Engineer: The binder covers a sheet of hydrophobic and polar side chains, plus neighboring loops, on a bacterial Zn-ribbon domain-containing OB-fold protein.

Target: MPDWTQEVEVLIDEGRISVPYSWTVGTTLSRFYCELRDNGKIWANRCPECGTVFVPPKIKCINCYQDLHDWVELPGTGTVETFTVVRYEEPAIHPRKAPFVYGIIKMDGADTGMLHFIDEIEPEKVKAGMRVEAVLEDERDGNILDIKHFRPLKPGSGG

Starting 92-residue minibinder: GDDFFDELFGDEDVQERIKGSFKRLRRDFNIKVLRSALEQILKFMRDPELRELLQKILRRADRASEEDVKDLIFTLYFIFQMHGLDDFFDFH

Analyst: All structures and outcomes here are model predictions, untested by experiment. Each step is compared with the template, the best design so far.

Engineer: Binder D2 grazes target I59, Y77 meets target I104 and L115, and D86 forms a salt bridge with target K58. Does predicted binding rise after D2->R/Y77->N/D86->N?

Analyst: No, predicted binding stays flat. The salt bridge goes and N77 only brushes target L115, so neither original contact seems essential.

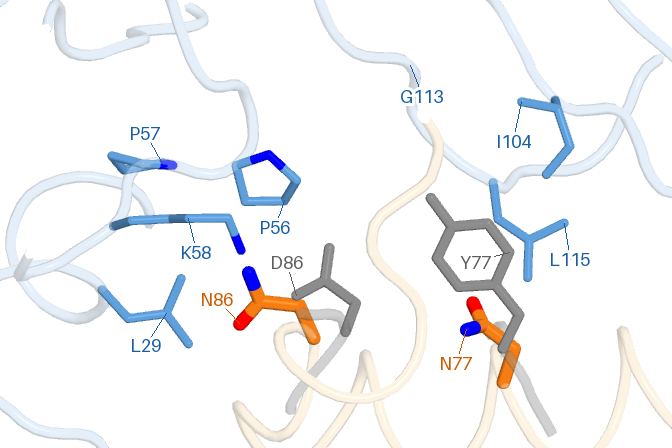
D86->N and Y77->N near target K58 and L115, with old side chains gray, new ones orange and target residues blue. Each close-up shows one of several predicted models, with close polar atoms joined by dashes; a bond that most other predictions lack is treated as absent in the text.

Engineer: Binder K70 hydrogen-bonds to target T82 and F83, F74 lies against target Y102, I104 and L115, and F91 grazes target I104. Is K70->G/F74->E/F91->M beneficial, detrimental or neutral?

Analyst: Strongly detrimental in prediction, with no reliable bound arrangement. Burying a charge in that hydrophobic patch is a plausible cause.

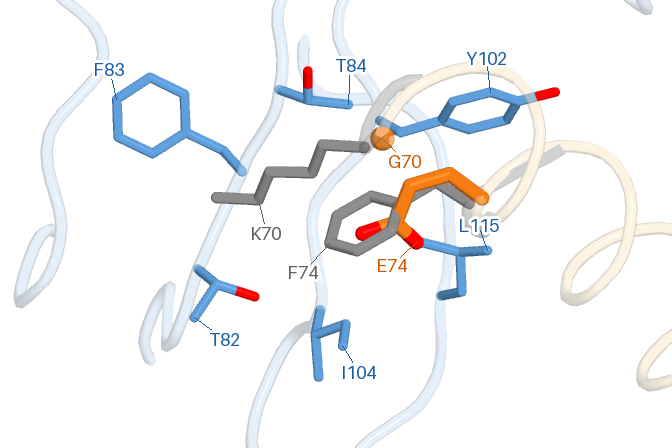
F74->E and K70->G near target T82, Y102 and I104.

Engineer: Binder I57 touches target I93, L85 has no consistent partner, and H92 meets target I62 and T112. Is the I57->E/L85->Y/H92->G variant predicted to bind less well?

Analyst: Yes, weaker binding is predicted. The binder shifts and position 92 loses contact. E57 hydrogen-bonds to target Y88 but may be repelled by target E90.

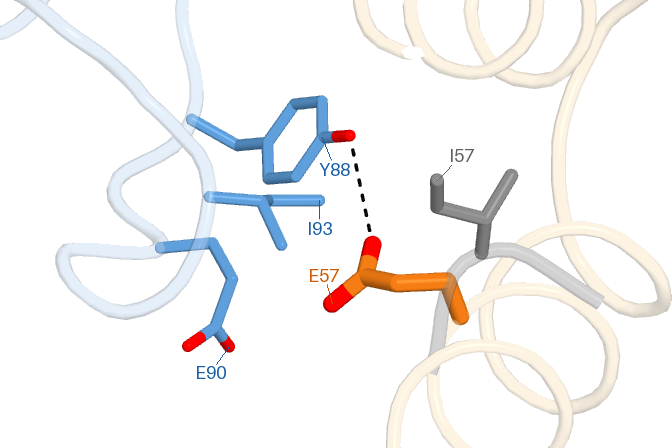
I57->E near target Y88, E90 and I93, with the old binder overlaid on the new pose.

Engineer: Binder E49 brushes target Y21, while K70 and L85 are as before. What is E49->V/K70->S/L85->V expected to do to binding?

Analyst: Probably weaken it, the predictions say. S70 hydrogen-bonds to target T84 but seems too short to reach target T82 and F83.

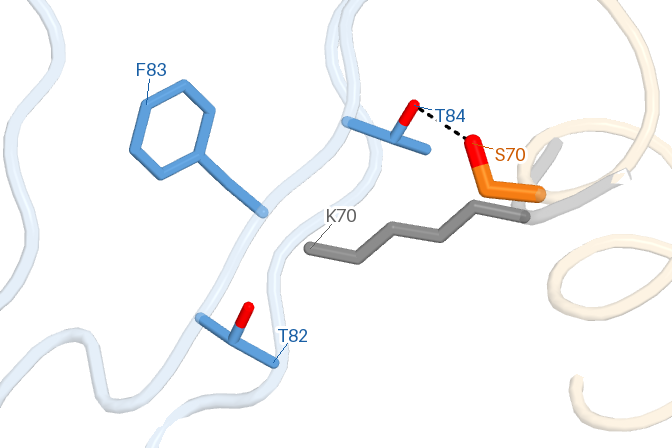
K70->S near target T82, F83 and T84.

Engineer: Binder D3 has no stable contact, F4 touches target W23, and F78 nestles among target P95, Y102, L115, F117 and L145. Does predicted binding rise after D3->S/F4->Q/F78->Y?

Analyst: No, it is predicted to hold level. Q4 hydrogen-bonds to target T24's backbone. Y78 keeps most contacts, suggesting room for a hydroxyl.

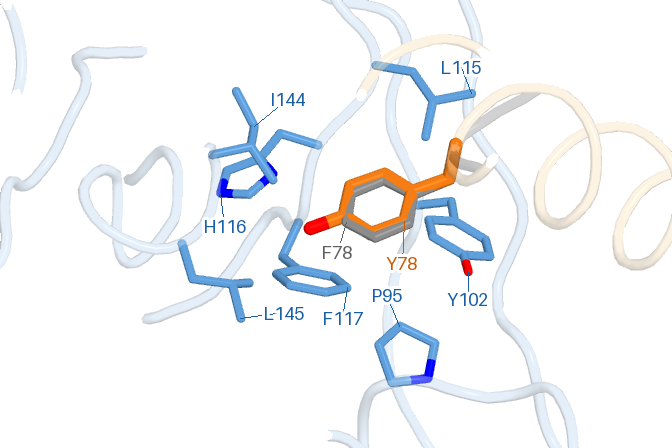
F78->Y among target P95, Y102, L115 and F117.

Engineer: Binder R63 pairs with target E90, F74 covers its hydrophobic patch, and M82 touches target I144 and hydrogen-bonds through its backbone to target Y33. How would you label R63->W/F74->V/M82->L?

Analyst: Strongly detrimental: no dependable complex is predicted. Valine may underfill the space F74 occupies, though the replacements cannot be separated here.

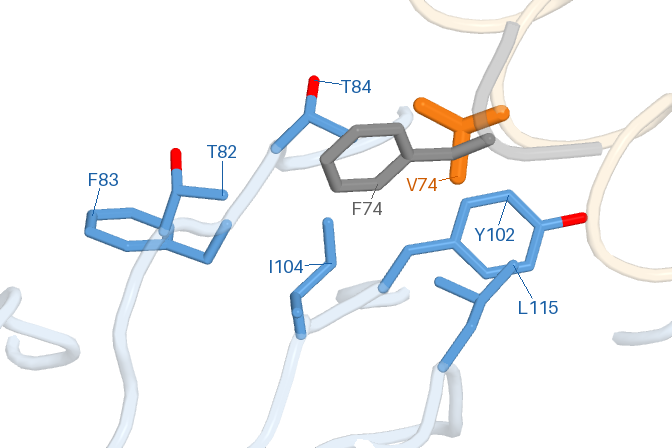
F74->V near target Y102, I104 and L115.

Engineer: Binder E49 and F91 graze target Y21 and I104 respectively, and R60 forms a salt bridge with target E90. Would the E49->S/R60->K/F91->Y variant be expected to bind less well?

Analyst: No, comparable binding is expected. K60 loses the bridge but still lies against target Y88, E90 and I93. Closer contacts from S49 and Y91 may compensate.

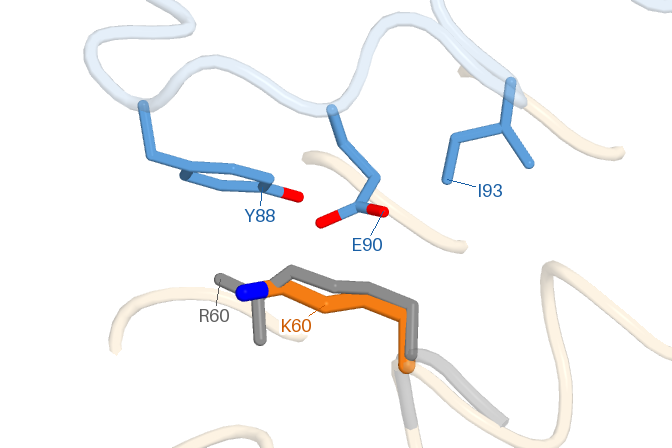
R60->K near target Y88, E90 and I93.

Engineer: Binder F74 and F78, a helical turn apart, share target Y102 and L115, while E49 skims target Y21. What do you expect from E49->D/F74->I/F78->L?

Analyst: Much weaker binding is predicted, with no trustworthy placement. Every variant lacking F74 fares this way, suggesting its ring matters, though it is never replaced alone.

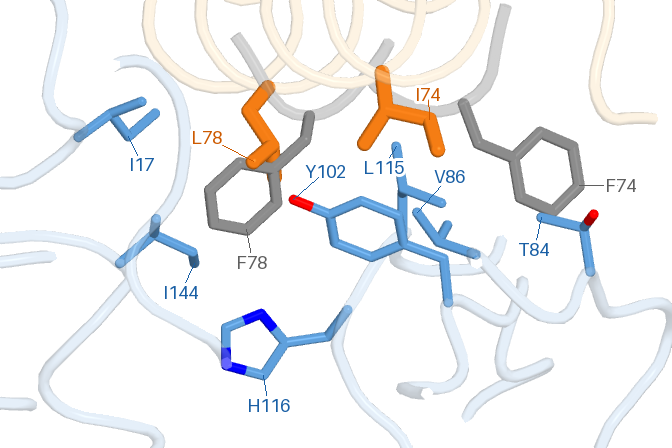
F78->L and F74->I near target Y102 and L115.

Engineer: Binder M82 contacts target Y33 and I144. Does predicted binding rise after M82->L alone?

Analyst: Yes, predicted binding rises sharply, and this becomes the template. L82 meets target I17 and L145, where branched leucine may fit more snugly. The backbones of binder D87 and F89 now hydrogen-bond to target K58. The earlier loss involving this leucine therefore probably came from its companion replacements.

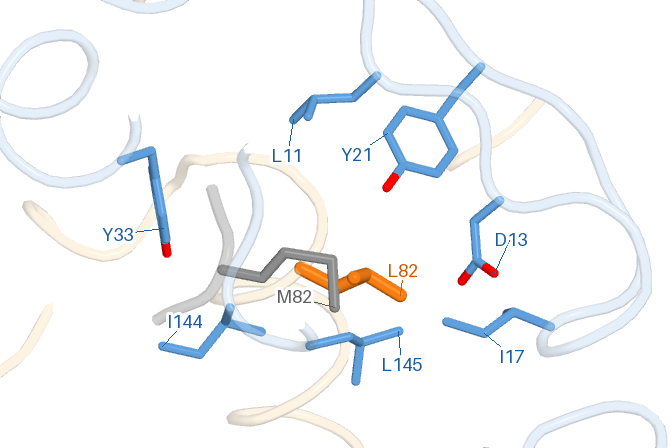
M82->L near target I17, Y33, I144 and L145.

Engineer: Binder L53 now touches target I17. Is L53->Q beneficial, detrimental or neutral?

Analyst: Neutral in prediction. Q53 only skims target I93, so the hydrophobic contact appears dispensable.

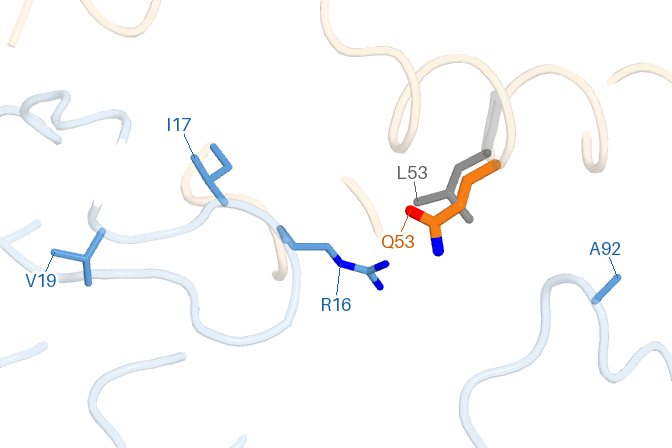
L53->Q near target I17 and A92.

Engineer: Binder E7 has no regular partner, and D71 hydrogen-bonds to target T84. F91 now rests against target I104, M114 and L115, with a backbone hydrogen bond to target G113. Is the E7->F/D71->V/F91->H variant predicted to bind less well?

Analyst: Yes, weaker binding is expected. V71 stays close to target T84 but cannot hydrogen-bond through its side chain, and H91 retains only target I104. Either loss could contribute.

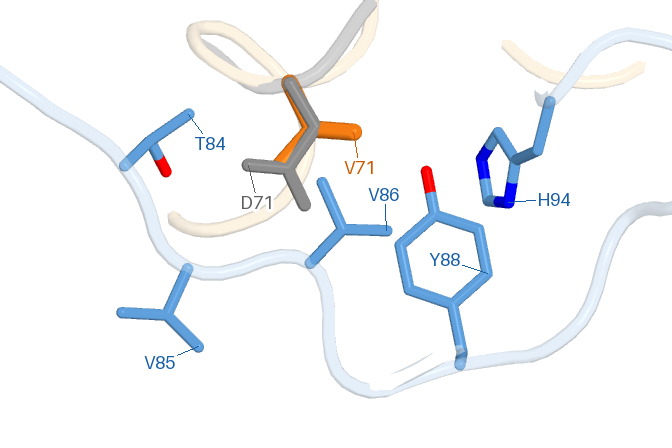
D71->V near target T84, V86 and Y88.

Engineer: Binder L8 touches target W23, T75 hydrogen-bonds to target Y102, and D86 meets target L29 and P56. What is L8->V/T75->F/D86->I expected to do to binding?

Analyst: It is predicted to weaken it greatly. The binder shifts, V8 and I86 lose contact, and the loop's backbone bonds to target K58 vanish. F75 reaches target I17 and P95, but its bulk may force the shift.

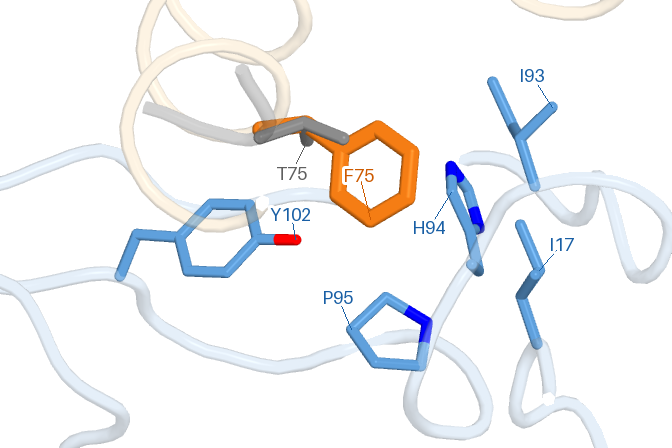
T75->F near target I17, I93, P95 and Y102.

Engineer: Binder D47 touches target W23, F91 lies by target I104 and L115, and H92 meets target T112. Does predicted binding rise after D47->L/F91->S/H92->E?

Analyst: No, predicted binding falls. L47 adds target Y21, but S91 and E92 disengage, and the backbone bonds to target K58 go. The ring at 91 may anchor this loop.

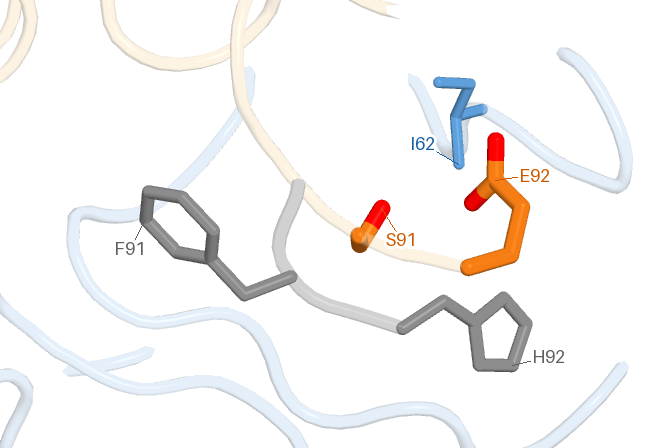
F91->S and H92->E with target I62, the old binder overlaid on the new pose.

Engineer: Binder D47 and F91 are as before, and L82 meets target I17 and L145. Which label fits D47->K/L82->M/F91->A?

Analyst: Detrimental, by a large predicted margin. K47 adds target T24, M82 returns to target Y33 and I144, and A91 loses contact. Undoing the leucine likely explains much of this.

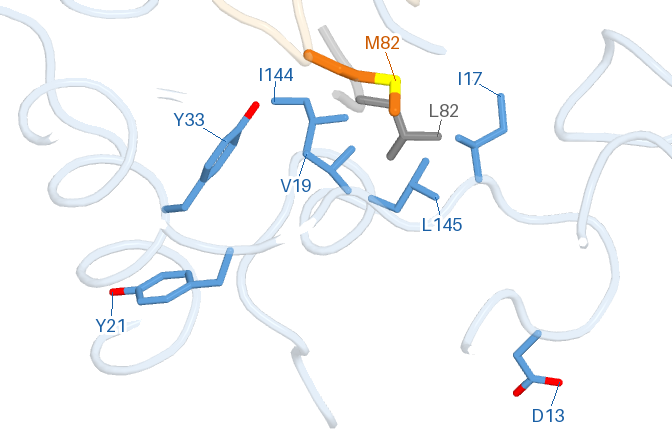
L82->M near target I17, Y33, I144 and L145.

Engineer: Binder K56 touches target A92, D71 hydrogen-bonds to target T84, and D86 meets target L29 and P56. Would the K56->A/D71->S/D86->H variant be expected to bind less well?

Analyst: No, better binding is predicted, and this becomes the template. A56 makes only slight contact, S71 hydrogen-bonds to target Y88, and H86 adds hydrogen bonds to target P57 and K58. These bonds may help, though no replacement is isolated.

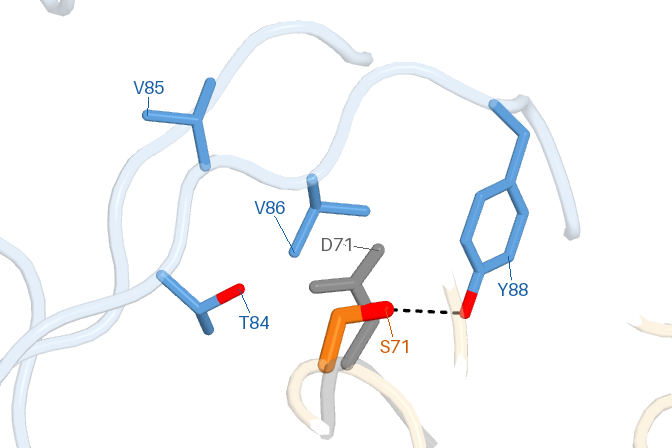
D71->S near target T84, V86 and Y88.

Engineer: Binder F4 now meets target W23, V25, L29 and I59, T75 touches target I93, and H92 touches target D111. What do you expect F4->Y/T75->D/H92->Q to do?

Analyst: It is predicted to strengthen binding, so all are kept. Y4 lies against target T24 and V25, and Q92 makes only glancing contacts. D75 hydrogen-bonds to target Y88, H94 and Y102. These donors suit a carboxylate, which may explain the gain.

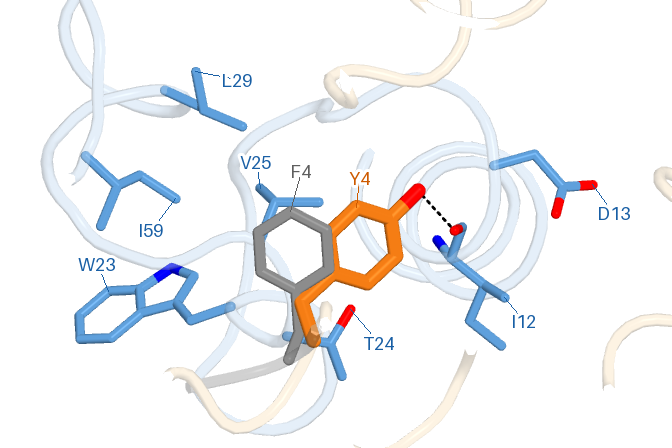
F4->Y near target W23, T24, V25 and L29.

Engineer: Which design is best overall?

Analyst: That one, with a confidently modelled interface and far better predicted binding than the start. It carries F4->Y/K56->A/D71->S/T75->D/M82->L/D86->H/H92->Q.

Final binder: GDDYFDELFGDEDVQERIKGSFKRLRRDFNIKVLRSALEQILKFMRDPELRELLQAILRRADRASEEDVKSLIFDLYFIFQLHGLHDFFDFQ

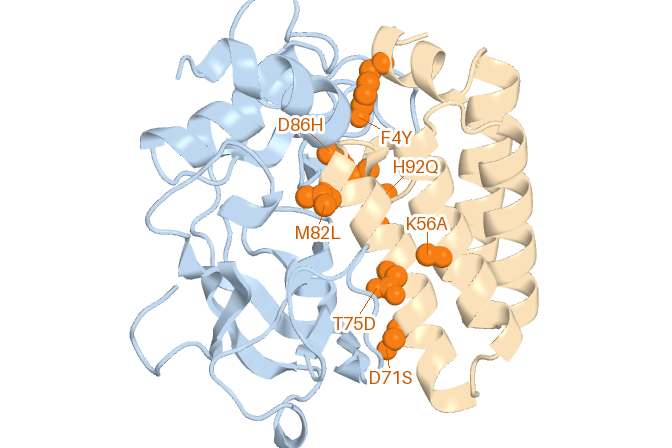
The final complex, target pale blue and binder pale orange, with side chains that differ from the start as orange spheres.

Engineer: What does this target want from a binder?

Analyst: The predictions favor aromatic rings at binder 74 and 78 over target Y102 and L115, and leucine at 82 beside target L145, the only gain traced to a single replacement. They also favor phenylalanine at 91 against target I104, and H86 in a loop bonded to target K58.

Around that core, they favor polar side chains: lysine at binder 70 for target T82, serine at 71 near target T84 and Y88, and aspartate at 75 for target Y88, H94 and Y102.

On evidence mostly from combined replacements, they disfavor charged or aliphatic residues at binder 74, bulk at 75, methionine at 82, small residues at 70 or 91, and an acid at 57 beside target E90.